# An antibody Fv against a Deinococcus double zinc ribbon protein

Target, a double zinc ribbon domain-containing protein from Deinococcus, possibly one domain of it: MPRNPVSYHLCPRCGRAVPAQTQEVFCVNDGTRLLTACPGCAQPIRSPYSQFCPRCGQAYAAPLPRPQPGL

Starting Fv: VH: QVQLQESGGDLVKPGGSLRLSCAASGFTGDYSADNWVRQAPGKGLEWLSSITDVEDYTNYADSVKGRFTISRDNAKNSLYLQMNSLRAEDTAVYYCARTEFSYDDPEEKEYWGQGTLVTVSS VL: QSALTQPPSASGSPGQSVTISCTGTSSDIGGNNYVSWYQQHPGKAPKLMIYEVSNRPSGVPDRFSGSKSGNTASLTVSGLQAEDEADYFCSSYLKNAKQVFGGGTKLTVL

The two are predicted to dock like this:
Amino acid sequence: MPRNPVSYHLCPRCGRAVPAQTQEVFCVNDGTRLLTACPGCAQPIRSPYSQFCPRCGQAYAAPLPRPQPGL
Amino acid sequence: QVQLQESGGDLVKPGGSLRLSCAASGFTGDYSADNWVRQAPGKGLEWLSSITDVEDYTNYADSVKGRFTISRDNAKNSLYLQMNSLRAEDTAVYYCARTEFSYDDPEEKEYWGQGTLVTVSS
Amino acid sequence: QSALTQPPSASGSPGQSVTISCTGTSSDIGGNNYVSWYQQHPGKAPKLMIYEVSNRPSGVPDRFSGSKSGNTASLTVSGLQAEDEADYFCSSYLKNAKQVFGGGTKLTVL
């Protein structure tokens, strides 16, 4: 049996992802409220690299440039 | 323990409006999506609309977009479908359904109400 | 005019196995591991039997199994019993969170 999956909260603006257990609500990069799951179907986000929900195809991020780190 | 119960189905004339309700109780999941699905007499299932508890995102089938509106009231644990500009082809049993997920349990849990009949006829 | 194609009927005798197919495209079945199957008895709401192609929810007997090959998902019911007589629907998603159902298969136990 697979291990229980880890879920992530994901910033829809910059793409930063954190484990759901940290209970972060806002992105530390830009203050955007994190997605707790897929907004289209509520499927938990199982990969920190996801751009689209693998269940329903809903895009997670708006098409905005990611903030760049210092210089 | 988990229960969904639809209400508000009725006989209405074409062009009329109707509001369906779905009372929900007993749910314990971390994330949920609520859906309306209909079934015309003797026909298959047709997904109509969804709303999630993630920023109250809504979506609609093309056949009802612009005429139907999904909403929910978290204080009352209730899901709604406002149906306007009803047509004879909207005649069906209307079901509410909830899919639940947990962030640490891979099982997808899904619950359905028993349906409410909407008849659109002169 | 379902996007997912199922045979309209299937049948088998008690104790036998029956497989019901659900054929779509690479975008809804072939590339998607989130295919579901529902059982519906007359006058009742649908019940989820299989999710994510092959997983059974708690309480669903292990004689119900699911698989996928290419653009076709399959539900297999083994050890057929009289209570398995019902309509069966597959489901997946089109793009942008729009759910789709197959047209349904009436399973008869002879």
């Amino acid at each position: 049996m697979p291990r229980n999956p880890v879920s992530y909260h994901l910033c829809p603006r910059c793409g930063r992802a954190v484990p759901a257990q940290t209970q972060e609500v806002f992105c530390v990069n830009d203050g955007t409220r994190l997605l707790t799951a897929c907004p289209g179907c509520a499927q938990p986000i199982r990969s920190p690299y996801s751009q689209f929900c693998p269940r329903c195809g809903q895009a997670y991020a708006a098409p905005l440039p990611r903030p760049q780190p210092g210089l | 323990q988990v229960q969904l119960q639809e209400s508000g189905g009725d006989l209405v004339k074409p062009g009329g409006s109707l509001r369906l309700s779905c009372a929900a109780s007993g749910f314990t999941g971390d994330y949920s999506a609520d859906n309306w699905v209909r079934q015309a007499p003797g026909k298959g299932l047709e997904w109509l609309s969804s709303i999630t508890d993630v920023e109250d995102y809504t979506n609609y089938a093309d056949s009802v977009k612009g005429r139907f509106t999904i909403s929910r009231d978290n204080a009352k644990n209730s899901l709604y479908l406002q149906m306007n500009s009803l047509r004879a082809e909207d005649t069906a049993v209307y079901y509410c359904a909830r899919t639940e997920f947990s962030y640490d349990d891979p099982e997808e849990k899904e619950y359905w109400g028993q349906g409410t009949l909407v008849t659109v006829s002169s | 005019q379902s996007a997912l194609t199922q045979p309209p009927s299937a049948s088998g005798s008690p104790g036998q196995s029956v497989t019901i197919s659900c054929t779509g495209t690479s975008s809804d079945i072939g590339g998607n591991n989130y295919v579901s199957w529902y059982q519906q008895h007359p006058g009742k709401a649908p019940k989820l039997m299989i999710y994510e192609v092959s997983n059974r929810p708690s309480g669903v007997p292990d004689r119900f199994s699911g698989s996928k090959s290419g653009n076709t998902a399959s539900l297999t019911v083994s050890g057929l019993q009289a209570e398995d007589e019902a309509d069966y629907f597959c489901s997946s998603y089109l793009k942008n969170a729009k759910q789709v159902f197959g047209g349904g298969t009436k399973l008869t136990v002879l």

The site is mostly loop, centred on target residues T36 to P44 and P54 to Q58, with the N-terminal stretch and R46 at one edge. Numbering is sequential along each chain, and binder residues are labelled heavy-chain or light-chain. All structures and binding effects here are computed, not measured, and may be mistaken. Each variant is compared with the parent sequence, the best design up to that point.

## CDR-H2 and the edge of the site

Against the parent sequence, the heavy-chain E55D + D104E variant ties on predicted affinity. Heavy-chain E55 only grazes target R33 and L35, and the shorter aspartate still brushes L35. Heavy-chain D104 skims target N4 and P5, while the glutamate finds no steady partner. Heavy-chain Y103 also loses its backbone hydrogen bond to target S7. Both changes keep the charge at peripheral positions, which may be why little happens. The parent stays.

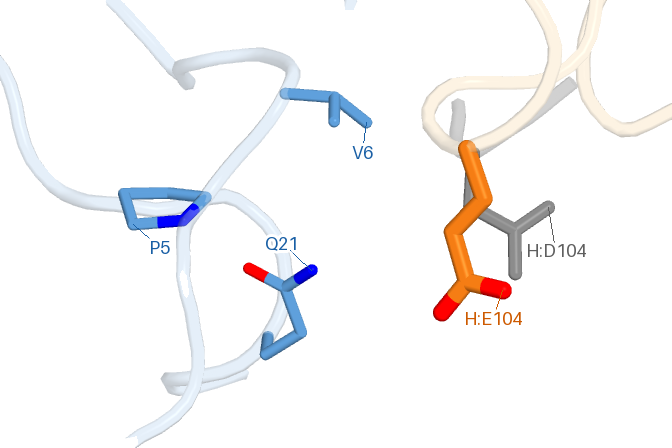
Heavy-chain D104E near target P5, V6 and Q21, with the old side chain gray, the new one orange and target residues blue. Here and below, any dashes link polar atoms that lie close in one sampled model; the text counts only contacts that most of the models share.

In the presence of heavy-chain S50F + Y57R, predicted binding appears diminished. In the parent, heavy-chain S50 just reaches target G40, while heavy-chain Y57 lies against target P39, G40 and Q58 and hydrogen bonds to Q58. The variant has no reliable pose, so its contacts are unknown. Phenylalanine may crowd the turn, or arginine may be a poor substitute for a flat ring against proline and glycine.

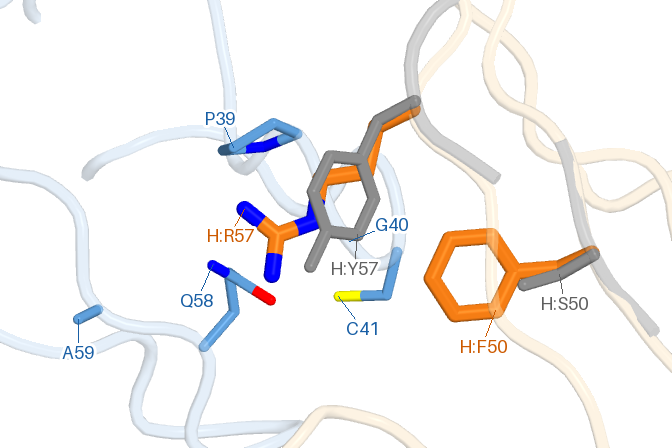
Heavy-chain Y57R and S50F, laid onto the parent's pose, with target P39, G40, C41, Q58 and A59.

## Around target C41 and R55

Heavy-chain F101I + light-chain Y34W is predicted to be probably a worse binder. Heavy-chain F101, in CDR-H3, covers target A42, Q43, P44 and R55, and light-chain Y34, in CDR-L1, meets target Q43, P54 and R55. The model cannot place the variant with confidence. Removing one ring and enlarging its neighbour plausibly spoils the fit around the glutamine and arginine they share.

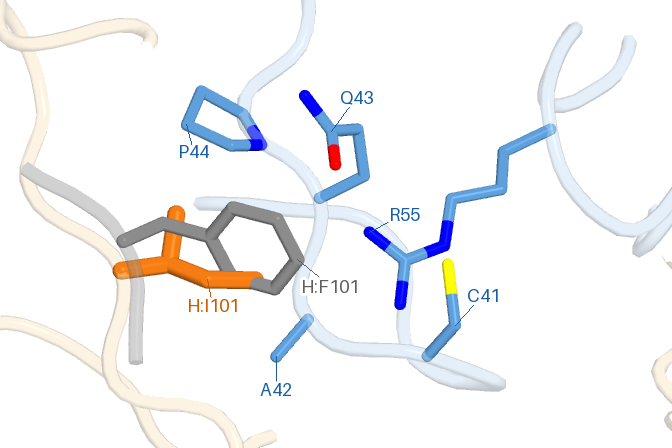
Heavy-chain F101I with target C41, A42, Q43, P44 and R55.

Here is what heavy-chain A33L + E108D does to this binder: it lowers predicted affinity. Heavy-chain A33, in CDR-H1, rests against target C41, and heavy-chain E108, in CDR-H3, forms a salt bridge with target R55. No dependable pose emerges. Leucine may be too large for the alanine's space, or aspartate too short to reach the arginine.

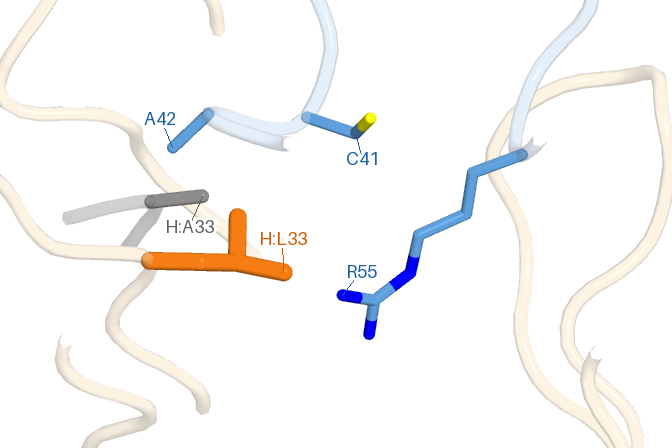
Heavy-chain A33L with target C41, A42 and R55.

## The tyrosines and their neighbours

Heavy-chain Y31I, within CDR-H1, has a neutral influence on predicted binding. The tyrosine hydrogen bonds to the backbone of target T36 and contacts T36, A37 and P44. Isoleucine gives up the bond and P44, keeps T36 and A37, and adds target A42. Heavy-chain Y103 loses its backbone hydrogen bond to target R46. Nonpolar contact seems sufficient at position 31, but a tie leaves the parent in place.

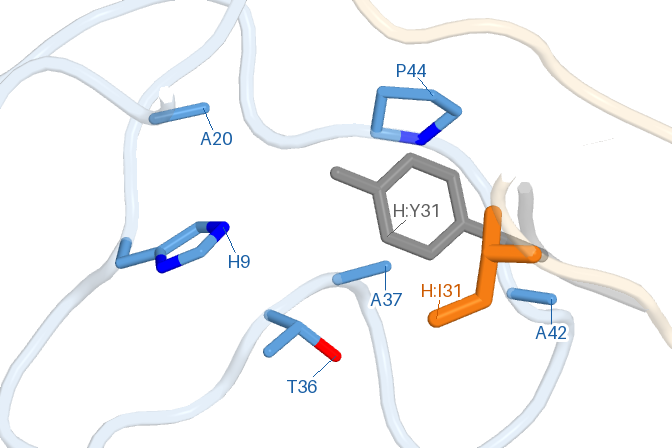
Heavy-chain Y31I with target H9, A20, T36, A37, A42 and P44.

Against the target, light-chain Y34K + L94N makes for a worse binder in the prediction. Light-chain Y34 contacts target Q43, P54 and R55, whereas light-chain L94, in CDR-L3, hardly reaches target C56. The variant's placement is uncertain. Losing the ring and bringing a positive charge beside an arginine is a plausible cause, though the asparagine may contribute.

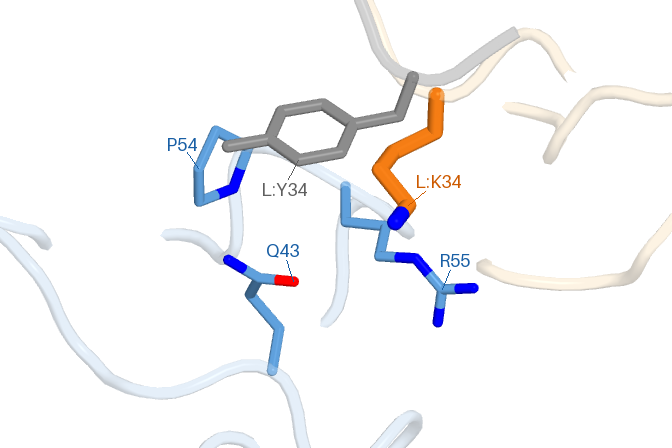
Light-chain Y34K, laid onto the parent's pose, with target Q43, P54 and R55.

Against the parent sequence, the heavy-chain T52I + Y103W variant loses on predicted affinity. Heavy-chain T52, in CDR-H2, hydrogen bonds to the backbone of target P39 and nestles against P39, G40 and C41. Heavy-chain Y103 makes backbone hydrogen bonds with target S7 and R46 and leans on Q21. There is no trustworthy pose to compare. Isoleucine lacks threonine's hydroxyl and both replacements add bulk, so either could be responsible.

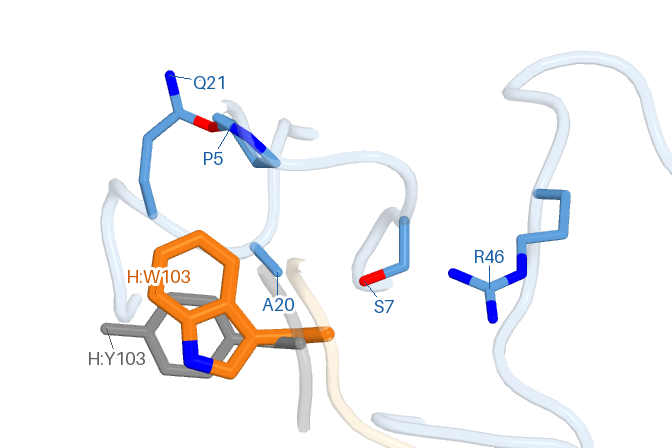
Heavy-chain Y103W with target P5, S7, A20, Q21 and R46.

## Polar contacts with the target loops

In the presence of heavy-chain E108W + light-chain N32S, predicted binding appears unaffected. Heavy-chain E108 trades its salt bridge with target R55 for tryptophan packing on the same arginine. Light-chain N32, in CDR-L1, hydrogen bonds to the backbone of target R55, while serine makes no lasting contact. Aromatic rings pair well with arginine, so the tryptophan may offset the lost polar contacts. The parent is kept.

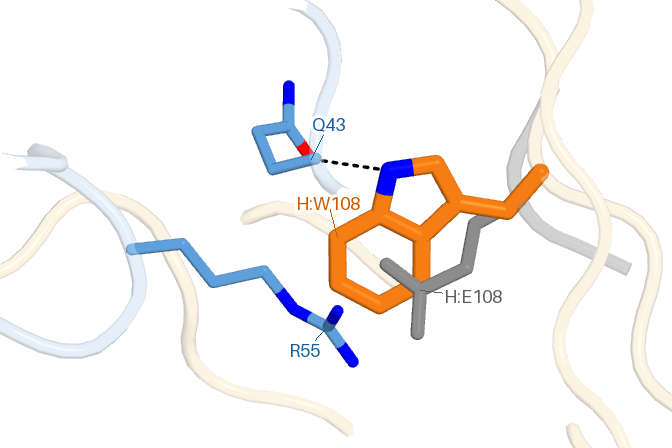
Heavy-chain E108W with target Q43 and R55.

Heavy-chain T52M + D104F is, by prediction, probably a worse binder. Methionine cannot reproduce the threonine's hydroxyl bond to target P39, and phenylalanine puts a greasy ring where aspartate only skims target N4 and P5. Again the pose is unresolved. Both variants with a larger nonpolar residue at heavy-chain 52 lose, suggesting a preference for something small and polar, although neither isolates that change.

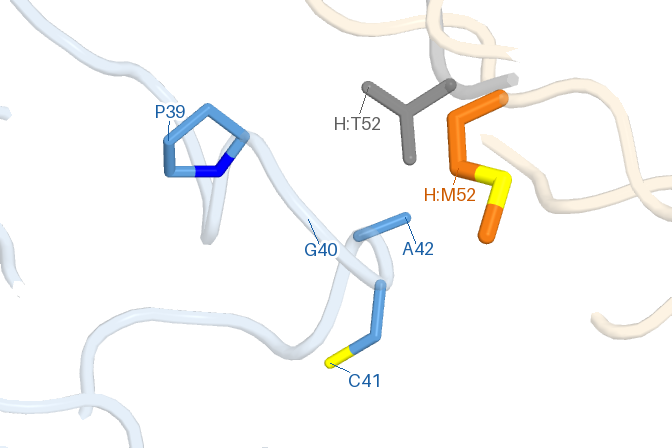
Heavy-chain T52M with target P39, G40, C41 and A42.

## CDR-H1 and the adjoining heavy-chain loops

Here is what heavy-chain Y31F + E55Q does: it raises predicted affinity. Phenylalanine keeps the tyrosine's contacts with target T36, A37 and P44 without the hydrogen bond, consistent with the hydroxyl being dispensable. Glutamine settles against target L35, which glutamate only grazed, perhaps because a neutral amide sits more easily beside leucine. Heavy-chain Y103 exchanges its backbone bond to target S7 for packing there and gains a hydrogen bond to target H9. The credit cannot be divided, and both changes enter the parent sequence.

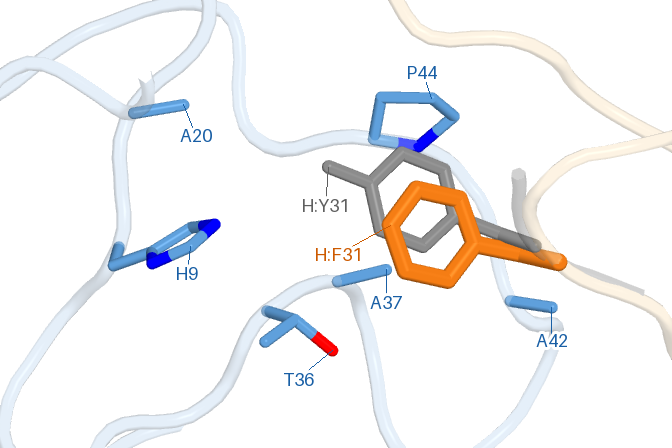
Heavy-chain Y31F with target H9, A20, T36, A37, A42 and P44.

Heavy-chain A33S + P106D, within the binding region, favors predicted binding. Serine stays small and keeps alanine's contact with target C41. Heavy-chain P106, in CDR-H3, only brushes target R46 in this parent, whereas aspartate forms a salt bridge with it and contacts target P5. The charge pair is the most visible difference, but the serine may matter too. Both changes are carried forward.

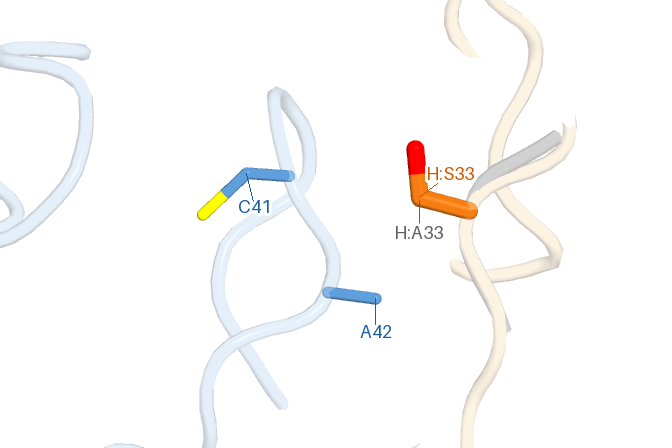
Heavy-chain A33S with target C41 and A42.

Against the target, heavy-chain S50K makes for a far worse binder in the prediction. Serine is scarcely in contact with target G40, while lysine hydrogen bonds to its backbone, and heavy-chain Q55 gains contact with target L35. These additions do not explain the loss. A long, charged side chain may be costly to bury here, and the earlier loss with phenylalanine also fits a shortage of room.

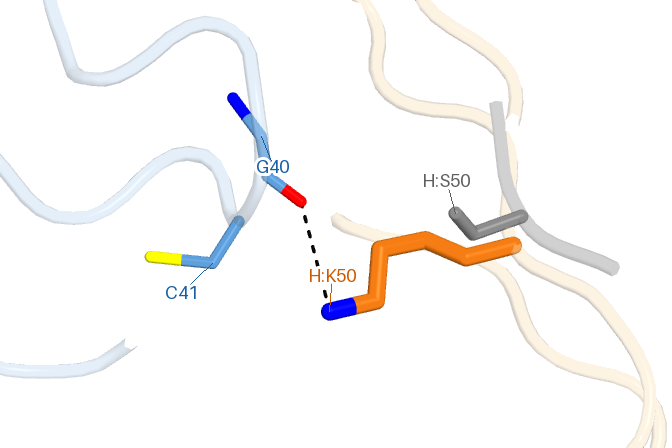
Heavy-chain S50K with target G40 and C41.

## CDR-H3 and the light-chain loops

Against the parent sequence, the heavy-chain F101I + light-chain Y34A variant loses on predicted affinity. Isoleucine keeps target Q43 and P44 but lets go of A42 and R55. Alanine still touches target R55 but no longer P54. Elsewhere, heavy-chain T52 loses target A42, heavy-chain S102 loses its backbone bond to target R46, and heavy-chain D106 loses target P5. The smaller side chains seem to leave the centre underfilled and loosen its surroundings.

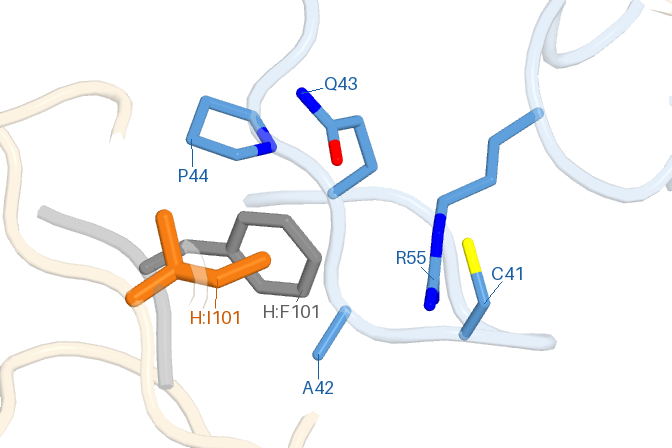
Heavy-chain F101I with target C41, A42, Q43, P44 and R55.

In the presence of heavy-chain S102W, predicted binding appears enhanced. Serine and tryptophan make the same backbone hydrogen bond with target R46, and the new ring has no target contact of its own, so the contacts do not explain the gain. It might steady the shape of CDR-H3, but that is conjecture. The change joins the parent sequence.

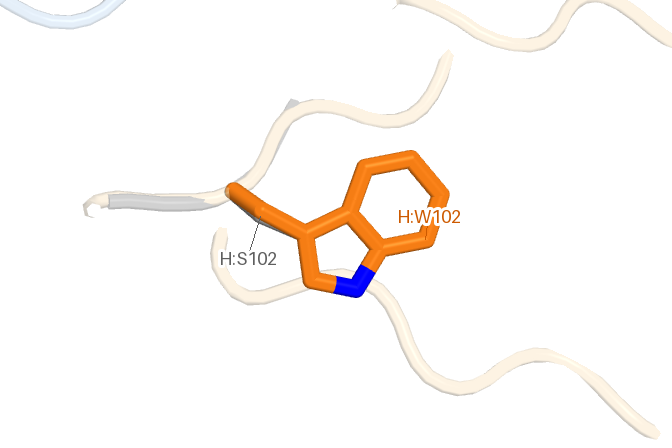
Heavy-chain S102W, with no target residue close enough to be drawn.

Light-chain Y93V is predicted to be probably a worse binder. This CDR-L3 tyrosine hydrogen bonds to target R55 and lies along R55 and C56. Valine touches both but cannot make the bond. Heavy-chain S33 also loses target C41, and heavy-chain Q55 loses the contact with target R33 and the hydrogen bond to the L34 backbone that it has in this parent. The missing ring, the missing hydroxyl or both could account for the drop.

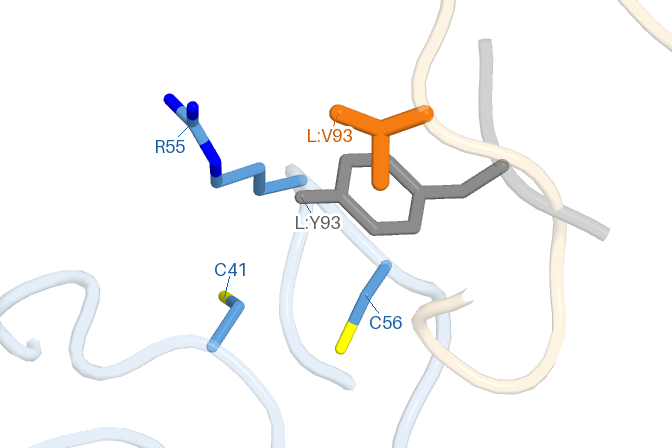
Light-chain Y93V with target C41, R55 and C56.

Here is what heavy-chain D106P + light-chain Y93F does: it leaves predicted affinity about the same. Proline keeps target P5 but gives up the salt bridge with R46. Phenylalanine keeps target R55 and C56 without the hydrogen bond, and heavy-chain Q55 again loses target R33 and L34. Set beside valine, this suggests that the ring matters more than the hydroxyl at light-chain 93. It also cautions against crediting the earlier gain to the salt bridge alone. The parent stays.

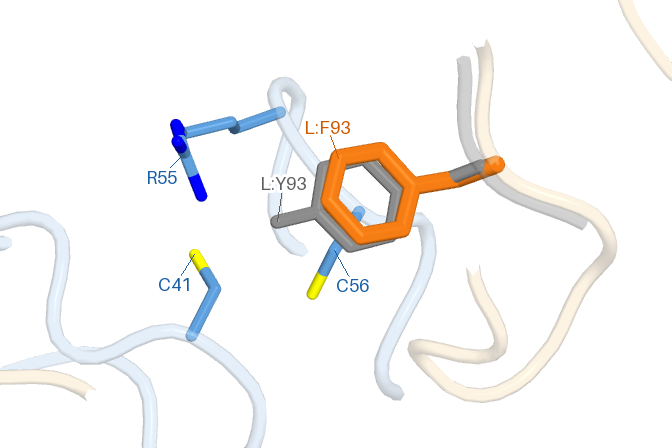
Light-chain Y93F with target C41, R55 and C56.

Heavy-chain F101H + D104S, within CDR-H3, strongly disfavors predicted binding. Histidine retains target A42 and P44 but loses Q43 and R55, while serine skims target N4 and P5 just as aspartate does. Heavy-chain F31 loses target P44, and heavy-chain Q55 loses target R33 and L34. The smaller, more polar ring at 101 is the likelier cause, though it is not tested alone.

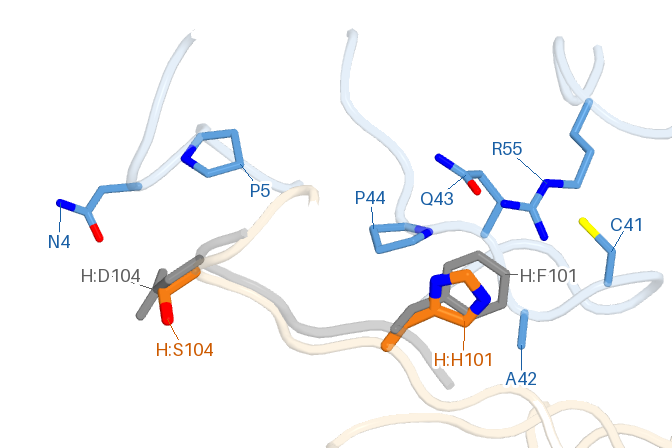
Heavy-chain F101H and D104S with target N4, P5, C41, A42, Q43, P44 and R55.

## The whole interface

The best design carries heavy-chain Y31F + A33S + E55Q + S102W + P106D and an unchanged light chain. It is predicted to bind far better than the starting Fv, with moderate confidence in the modelled interface.

Final Fv: VH: QVQLQESGGDLVKPGGSLRLSCAASGFTGDFSSDNWVRQAPGKGLEWLSSITDVQDYTNYADSVKGRFTISRDNAKNSLYLQMNSLRAEDTAVYYCARTEFWYDDDEEKEYWGQGTLVTVSS VL: QSALTQPPSASGSPGQSVTISCTGTSSDIGGNNYVSWYQQHPGKAPKLMIYEVSNRPSGVPDRFSGSKSGNTASLTVSGLQAEDEADYFCSSYLKNAKQVFGGGTKLTVL

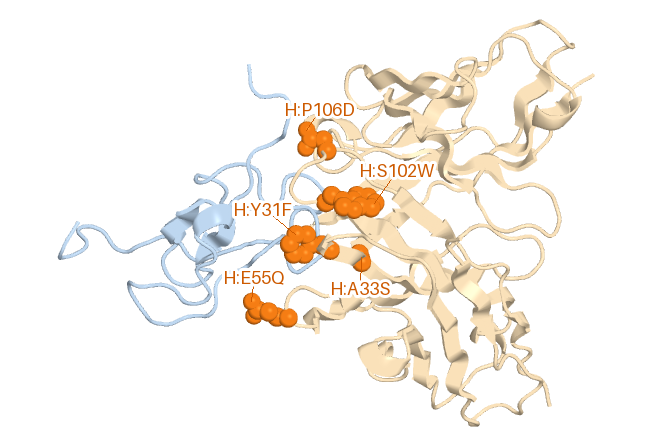
The final complex, with the target pale blue, the binder pale orange and the side chains that differ from the start as orange spheres.

The predictions favor aromatic cover over target A42 to P44 and R55, supplied by heavy-chain F101 and light-chain Y34 and Y93. Phenylalanine also seems to serve at light-chain 93. Heavy-chain E108 pairs with target R55, although tryptophan is tolerated in the one combination tried.

Around target P39 to C41, they favor small side chains: serine at heavy-chain 33 and 50, and threonine at 52 with its bond to the target backbone. Heavy-chain V54 and Y57 and light-chain A97 complete this enclosure. Toward target R33 to A37, the favored pairing is nonpolar F31 and neutral, polar Q55, both heavy-chain. Target R46 takes backbone hydrogen bonds from CDR-H3 and a salt bridge from heavy-chain D106 that appears dispensable. Tryptophan is preferred at heavy-chain 102, for reasons that remain unclear.

The predictions argue against bulk at heavy-chain 33, 50 and 52, against lysine at heavy-chain 50 especially, and against giving up the ring at light-chain 93 or replacing heavy-chain F101 or light-chain Y34. Only the warnings about heavy-chain S50K and light-chain Y93V rest on single changes, so the others are less certain.